# A nanobody on the polyhydroxyalkanoic acid system protein

The surface in question is a patch of methionine, proline, leucine and valine side chains, with charged residues around it, spread over helices and their adjoining loops. It belongs to the polyhydroxyalkanoic acid system protein of Gammaproteobacteria, and the binder covering it is a 124-residue nanobody. Every structure and outcome here is a computed prediction, untested by experiment.

Target sequence: MSVIRLSRRHQMDQASQEAALERLAAHLGDALGASVAREAQTIQFDGRGFSGTVTLDDERVVGEVRLGLMMRPLKGVITREIEAGLDHYLAD

Starting nanobody: QVQLQESGGGLVQPGGSLRLSCAASGFTFSDAHMSWVRQAPGEGREWVSGIRPGTGKTDYADSVKGRFTIARDNVKNTLYLLMDSLKSDDTAVYYCAKLDIGYIGGLLYFDWSWGQGTQVTVSS

Predicted structure:
Amino acid sequence: MSVIRLSRRHQMDQASQEAALERLAAHLGDALGASVAREAQTIQFDGRGFSGTVTLDDERVVGEVRLGLMMRPLKGVITREIEAGLDHYLAD
Amino acid sequence: QVQLQESGGGLVQPGGSLRLSCAASGFTFSDAHMSWVRQAPGEGREWVSGIRPGTGKTDYADSVKGRFTIARDNVKNTLYLLMDSLKSDDTAVYYCAKLDIGYIGGLLYFDWSWGQGTQVTVSS
């Protein structure tokens, strides 16, 4: 089993964090073909053979994705999509 | 129409070796990401090894790294798995697999195509 761990710092105020979470959740659902649910400051997503979370607090966004046994060849692509979302929707 | 036919499985003692082959047709083999996948009795399928088109870069599951070697022959449209130092835990049906990956309207898309499988049994 493979795990992807990602982290970014941000300087968003709380209103901006709320907007970023909404946009990031929509992006992850669309780009990864995943079902998405949100609890407070955490996005949970589940796709074919992978699942994960993105948590946004006052200083950082932290992503963690667990890949199923069949998903090793897709690790790079999934990582890139999550990084692109973080870079796009968390940029000032 | 993708067609994948595995061969070369059999019964072997622990420590032994086998070479699996997969004859491929119905697609441009040299452009395809090819993999071996296995399924042990009562378990789900486990990706074992893959080889990329173009560069031919290989990758292996940790459980087989150093013991198995994947190779492709783009002239004969054949995928190989050389299995050395076999253990009882390697007992499984081994499938030749083609991975399609890309984007449709910005959405990540992937799909697996499989062969019929070849049985490998490692027993003392």

Numbering runs sequentially along each chain and follows no antibody scheme. At the start, the nanobody's framework residues Val37, Trp47 and Trp114 gather around target Met70, while CDR3 supplies much of the remaining contact. Each trial mutates the best design so far and is judged against it.

## Contacts from the three CDRs

How does a variant with Arg52Trp, in CDR2, bind compared with the starting design? It is predicted to bind more tightly. The arginine has no steady partner on the target, whereas the tryptophan rests against target Pro73. Aromatic faces pair well with proline rings, which probably explains the gain. Trp52 is carried forward.

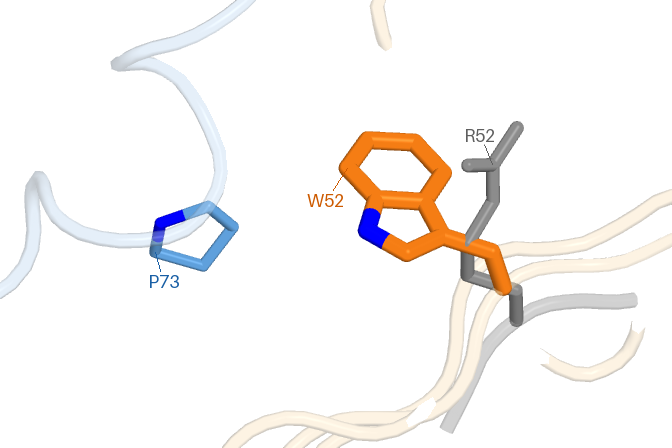
Arg52Trp beside target Pro73, with the old side chain gray, the new one orange and the target blue. Dashes in these pictures mark polar contacts in a single prediction; the text follows the consensus of the predictions, so the two can differ.

Do Leu107His and Tyr109Asp, both in CDR3, disrupt association with the target? No, the prediction is that they promote it. Position 107 shifts its contact from target Leu32 to Ala31 and Gly33. Tyr109 has no lasting contact, but Asp109 forms a salt bridge with target Arg48. The charge pair is a plausible cause, though either mutation may contribute. Both are kept.

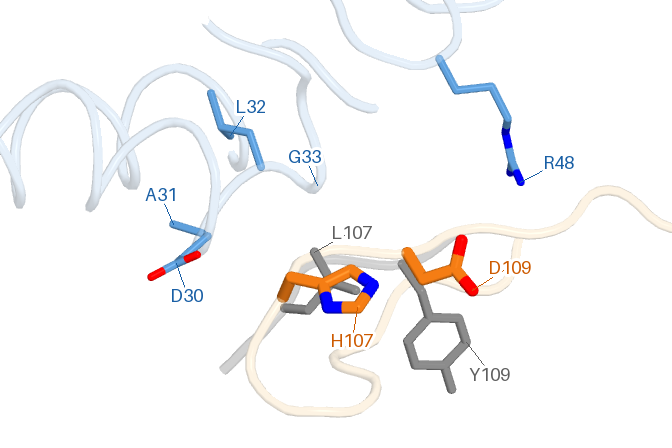
Leu107His and Tyr109Asp with target Asp30 to Gly33 and Arg48.

Is binding up, down or flat after Ser35Gly in CDR1 and Tyr103Phe in CDR3? Far down, by prediction, and the nanobody cannot be placed reliably. Beforehand, Ser35 only grazes target Pro73, while Tyr103 lies against target Glu81 and hydrogen-bonds to it. Phenylalanine lacks the hydroxyl for that bond, though glycine might also loosen the fold. Neither mutation is kept.

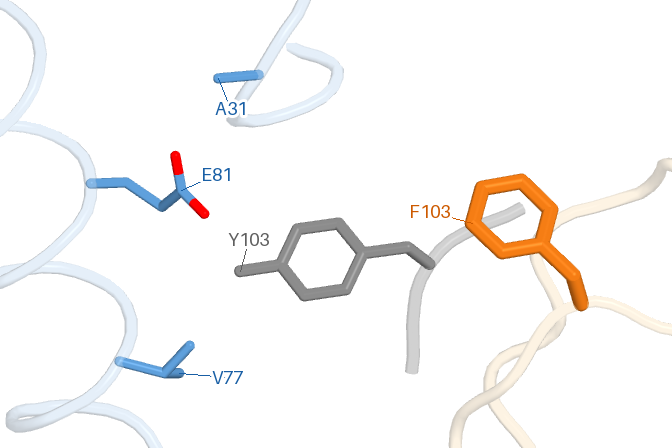
Tyr103Phe, laid onto the earlier pose, with target Ala31, Val77 and Glu81.

How does the nanobody bind with His33Ile in CDR1 and Leu108Thr in CDR3? It is expected to bind far more weakly than the best design so far, and its position is uncertain. His33 normally meets target Pro73. Leu108 touches target Leu32 and Val77 and bonds backbone to backbone with Ala31. A small, polar threonine may cover that patch poorly, but the lost histidine ring could matter too.

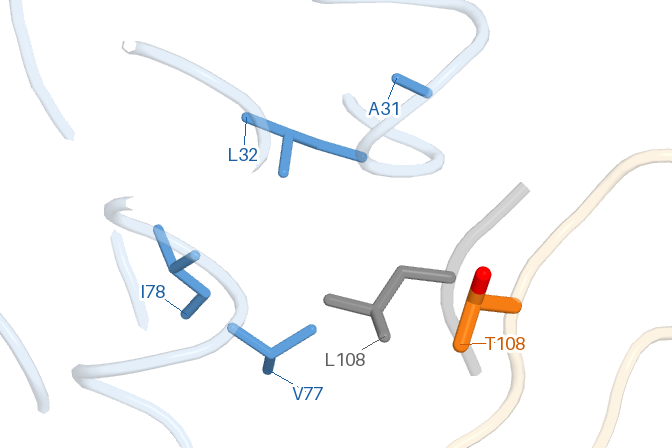
Leu108Thr, laid onto the earlier pose, among target Ala31, Leu32, Val77 and Ile78.

## CDR3 and the hydrophobic patch

Does Phe110Val disrupt association? Yes, severely, in the prediction. Phenylalanine spans target Arg48, Met71 and Leu74, and its backbone hydrogen-bonds to Arg48. Valine keeps only Leu74, and a new contact between binder Ile101 and target Val77 does not compensate. This mutation stands alone, so the loss belongs to position 110, which seems to need the reach of a ring.

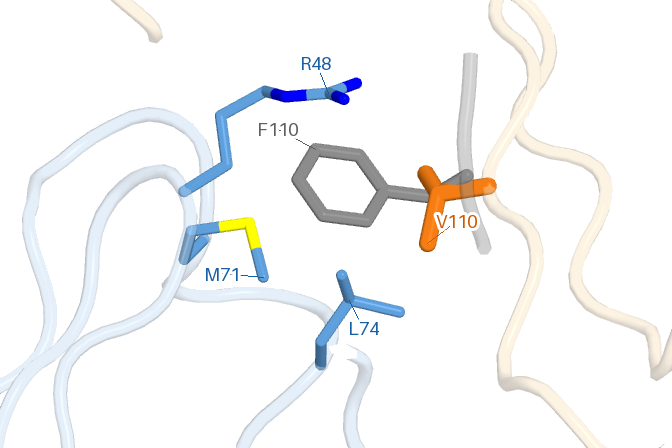
Phe110Val with target Arg48, Met71 and Leu74.

Up, down or flat: where does binding go after His107Ile and Trp112Glu? Predicted binding goes sharply down, and no dependable complex emerges. His107 otherwise touches target Ala31 and Gly33, and Trp112 covers target Met70 and Pro73. Glutamate would offer those nonpolar residues a charge in place of a broad ring, probably a poor exchange.

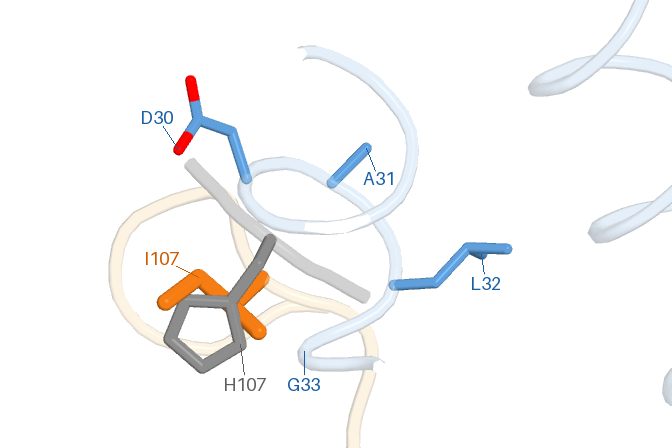
His107Ile beside target Asp30, Ala31, Leu32 and Gly33.

How does binding compare when His107Ile is paired with Trp112Val? It is computed to be far weaker than in the best design so far, with no settled placement. Valine is nonpolar, so charge is unlikely to be the whole story, and the area tryptophan covers may count. Because both variants carry Ile107, however, neither isolates position 112.

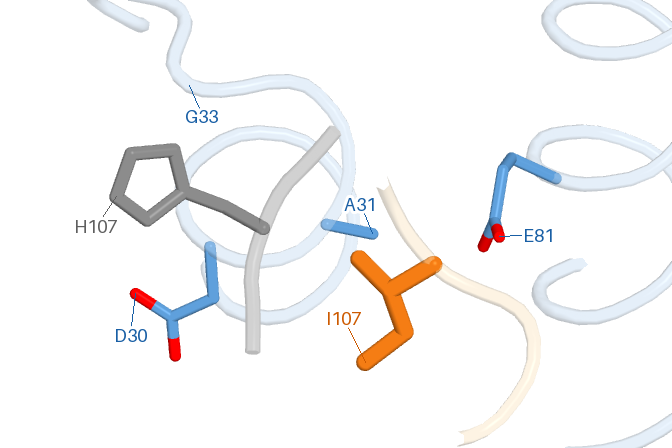
His107Ile, laid onto the earlier pose, with target Asp30, Ala31, Gly33 and Glu81.

Do Leu108Lys and Trp112Tyr disrupt association? Yes, modelled association suffers greatly, and the new contacts cannot be read with confidence. Lysine would bring a charge to where leucine meets target Leu32 and Val77. Tyrosine remains aromatic but offers target Met70 and Pro73 less surface than tryptophan. Either change could be responsible.

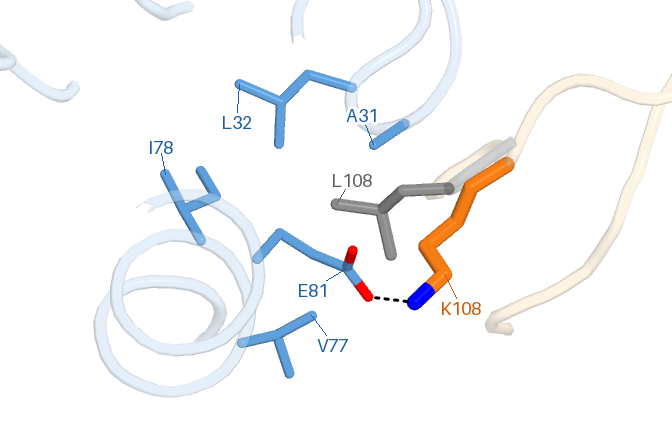
Leu108Lys with target Ala31, Leu32, Val77, Ile78 and Glu81.

Does binding rise, fall or hold after Leu99Met and Ile101Asn? It is predicted to fall steeply, leaving the arrangement of the complex in doubt. In the best design so far, Leu99 sits on target Pro73 and Ile101 on target Leu74. An asparagine amide would find no hydrogen-bond partner in a leucine side chain, which makes it a reasonable suspect, although methionine may share the cost.

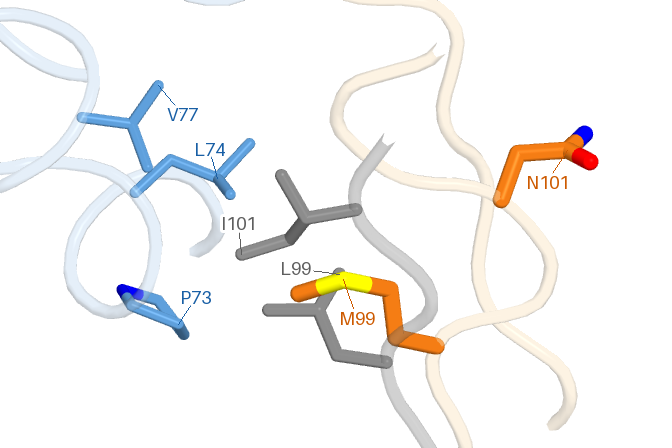
Leu99Met and Ile101Asn with target Pro73, Leu74 and Val77.

How does a variant with Ile101Asn and Phe110Leu bind? Far more weakly than the best design so far, according to the prediction, which finds no trustworthy fit. Both original side chains touch target Leu74, and Phe110 also reaches Arg48 and Met71. Making one polar and the other smaller plausibly uncovers Leu74 from two directions.

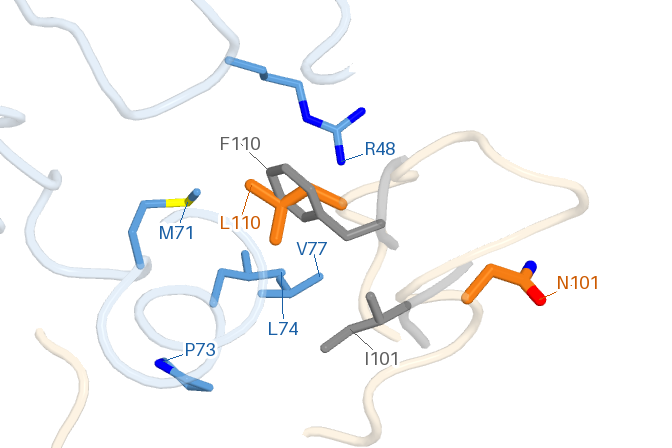
Phe110Leu and Ile101Asn, laid onto the earlier pose, near target Arg48, Met71 and Leu74.

Do His107Arg and Phe110Tyr disrupt association? No, they are predicted to promote it. Tyr110 retains the phenylalanine's contacts and adds hydrogen bonds to both the backbone and the side chain of target Arg48. Arg107 touches target Gly33 but gives up Ala31. Elsewhere, binder Lys65 no longer sits near the like charge of target Arg72, and binder Leu108 leaves target Leu32. Extra bonding from an intact ring is an appealing explanation, but the two mutations cannot be separated. Both are carried forward.

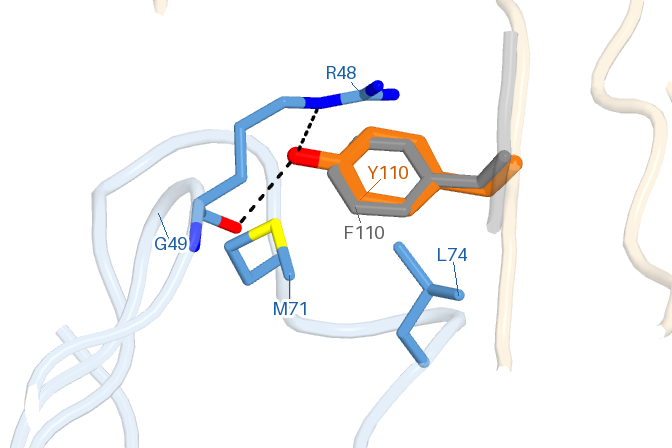
Phe110Tyr with target Arg48, Gly49, Met71 and Leu74.

## Around the target's Arg48, Arg72 and Glu81

Is binding up, down or flat after Leu99Pro and Asp109Ser? Far down, as computed. Ser109 loses the salt bridge to target Arg48 and finds no steady replacement. Pro99 still touches target Pro73, though proline may strain the base of CDR3. Binder Tyr110 also loses its bond to the Arg48 backbone, and binder Trp47 leaves Pro73 and trades a backbone bond with target Leu69 for simple packing. The disturbance appears to spread across the interface.

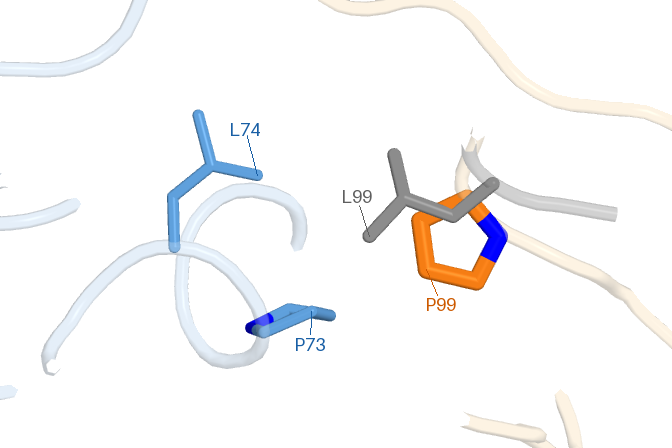
Leu99Pro beside target Pro73 and Leu74.

How does the nanobody bind with Asp59Ala in CDR2 and Ile101Asp in CDR3? Its predicted binding is much weaker, with no reliable bound structure. Alanine cannot make the salt bridge that Asp59 forms with target Arg72, and aspartate at 101 would put a charge against target Leu74. Losing a matched charge and gaining an unmatched one could each be costly.

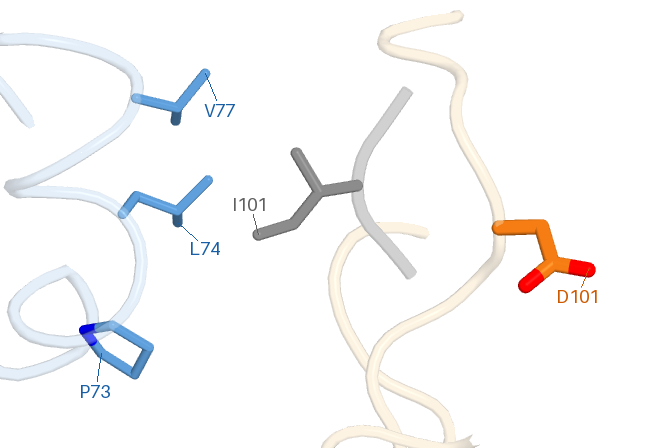
Ile101Asp, laid onto the earlier pose, with target Pro73, Leu74 and Val77.

Do Tyr103Arg and Tyr110Ile disrupt association? Yes, a large disruption is predicted. Arg103 replaces the tyrosine's hydrogen bond and packing with a salt bridge to the same target residue, Glu81. Ile110 holds only target Leu74, letting go of Met71 and Arg48, and binder Asp109 loses its bridge to Arg48 as well. The resemblance to Val110 suggests that the missing ring matters.

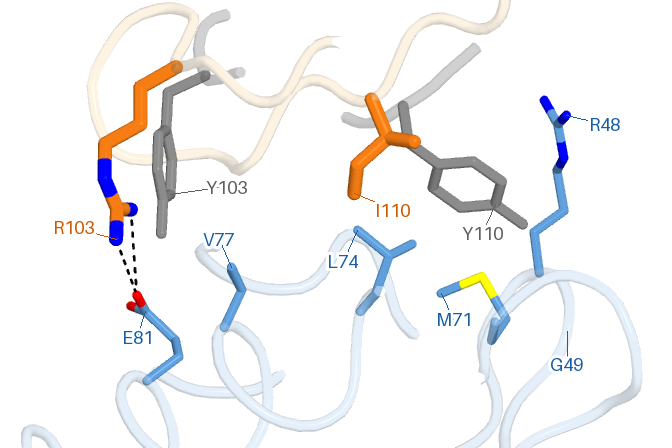
Tyr110Ile and Tyr103Arg near target Arg48, Met71, Leu74 and Glu81.

Up, down or flat: what follows Leu108His? Down, in the prediction. Histidine preserves the backbone bond to target Ala31 and the contact with Val77, and it also touches and hydrogen-bonds to Glu81. Meanwhile, binder Tyr103 loses both its bond and its packing with that glutamate. The new interaction seems to displace an existing one, so Leu108 stays.

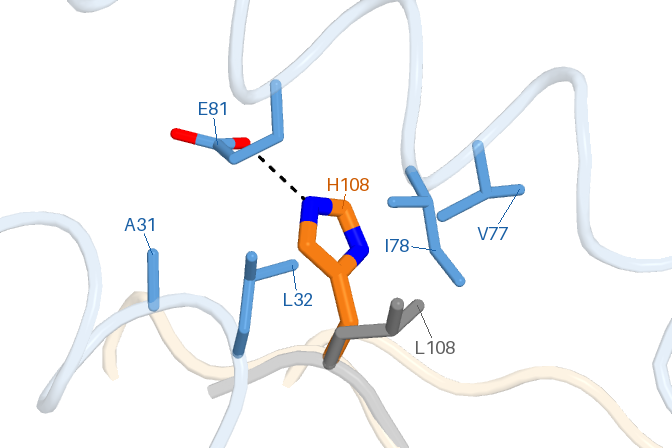
Leu108His with target Ala31, Leu32, Val77, Ile78 and Glu81.

## Along the target from Met70 to Val77

How does a variant with Tyr110Phe and Trp112Glu compare with the best design so far? It is modelled as binding far more weakly, and where it sits is unclear. Phenylalanine lacks the hydroxyl that tyrosine offers target Arg48, while glutamate removes the ring over target Met70 and Pro73. Since earlier designs form a complex with Phe110, Glu112 is the likelier main cause.

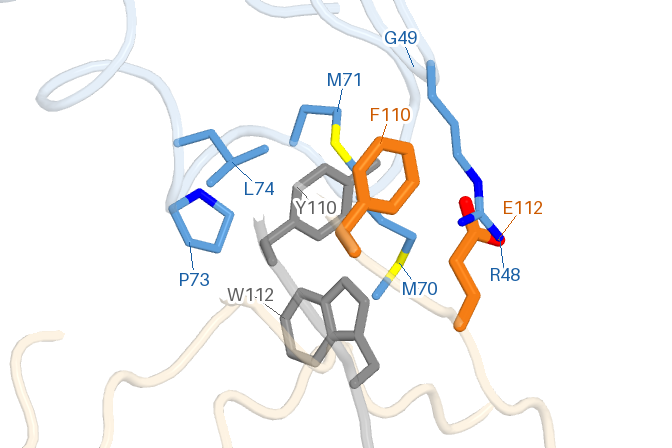
Tyr110Phe and Trp112Glu near target Arg48, Met70, Met71, Pro73 and Leu74.

Do Leu99Met and Gly106Ile, both in CDR3, disrupt association? Yes, predicted association weakens. Met99 reaches target Leu74 as well as Pro73, and Ile106 brushes target Asp30 and Ala31, where glycine only skims Ala31. Binder Trp47 gains packing on target Leu69, and Trp52 on target Arg72. Yet Trp47 loses Pro73 and its backbone bond to Leu69, and binder Tyr60 loses its backbone bond to Arg72. The new side chains may nudge the framework out of position.

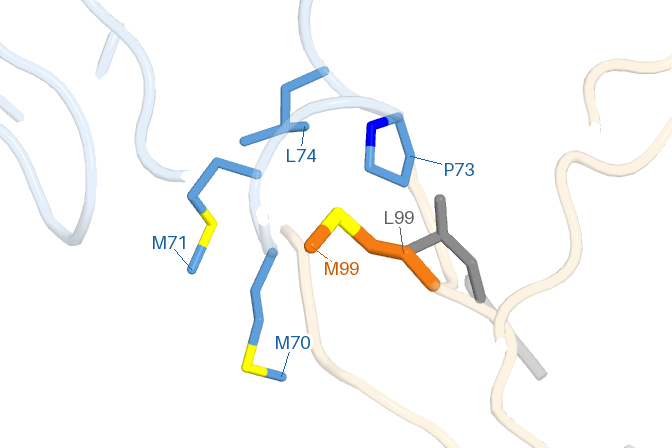
Leu99Met with target Met70, Met71, Pro73 and Leu74.

Does binding rise, fall or hold after Tyr103Phe and Leu108Tyr? It is expected to fall a long way. Phe103 no longer engages target Glu81. Tyr108 leans on that glutamate while keeping target Ala31 and Val77, and binder Ile101 gains contact with Val77. The added packing apparently cannot replace what Tyr103 provides, though the larger ring at 108 may carry its own penalty.

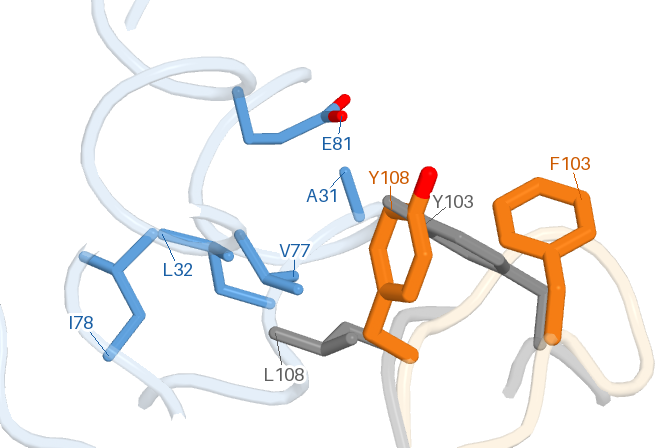
Leu108Tyr and Tyr103Phe near target Ala31, Val77 and Glu81.

How does the Ser35Tyr variant bind compared with the best design so far? Far more weakly, by prediction. This CDR1 serine hardly reaches target Pro73, whereas tyrosine presses against it. Binder Trp47 then loses Pro73 and its backbone bond to target Leu69, and binder Tyr60 loses its backbone bond to target Arg72. The ring probably acts as a wedge, making one contact at the expense of others.

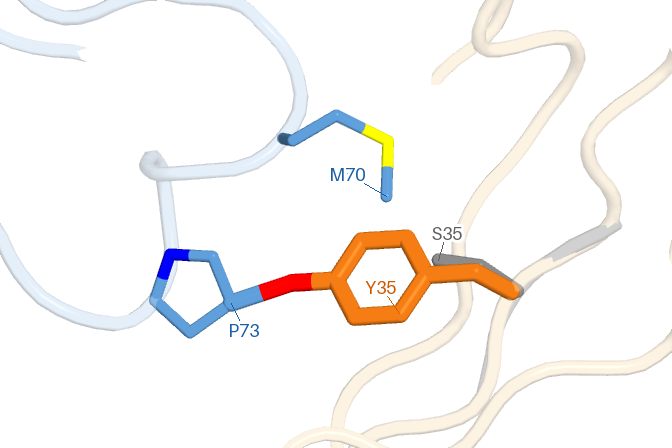
Ser35Tyr with target Met70 and Pro73, the old binder laid onto the new pose.

## The whole interface

The best design overall carries Arg52Trp, Leu107Arg (by way of histidine), Tyr109Asp and Phe110Tyr. Its predicted binding is far better than that of the start, and its interface is modelled with moderate confidence.

Final nanobody: QVQLQESGGGLVQPGGSLRLSCAASGFTFSDAHMSWVRQAPGEGREWVSGIWPGTGKTDYADSVKGRFTIARDNVKNTLYLLMDSLKSDDTAVYYCAKLDIGYIGGRLDYDWSWGQGTQVTVSS

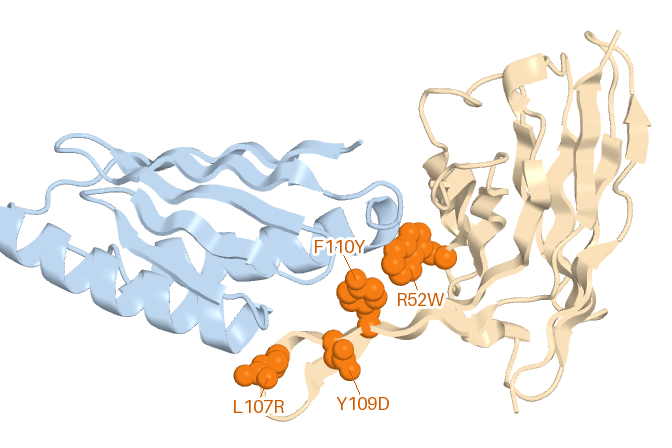
The final complex, with the target pale blue, the binder pale orange and side chains that differ from the start as orange spheres.

What does this target want from a binder? The predictions favor broad, mostly nonpolar cover for its hydrophobic patch. Binder Val37, Trp47, Trp112 and Trp114 surround target Met70, while His33, Trp52 and Leu99 help enclose target Pro73. Ile101 meets target Leu74, and Leu108 meets target Val77. Position 110 does best with an aromatic ring, in the best design a tyrosine that also bonds to target Arg48. Single mutations support tryptophan at 52, leucine at 108, a ring at 110 and a small side chain at 35. The other preferences rest on paired mutations or on contacts alone.

Around that patch, the predictions favor matched polar partners: binder Asp109 for target Arg48, Asp59 for Arg72 and Tyr103 for Glu81. They count against polar or charged replacements at 101 and 108, smaller nonaromatic side chains at 110, and giving up tryptophan at 112. They also disfavor added bulk that wins a local contact while displacing Tyr103 or breaking the backbone hydrogen bonds of Trp47 and Tyr60.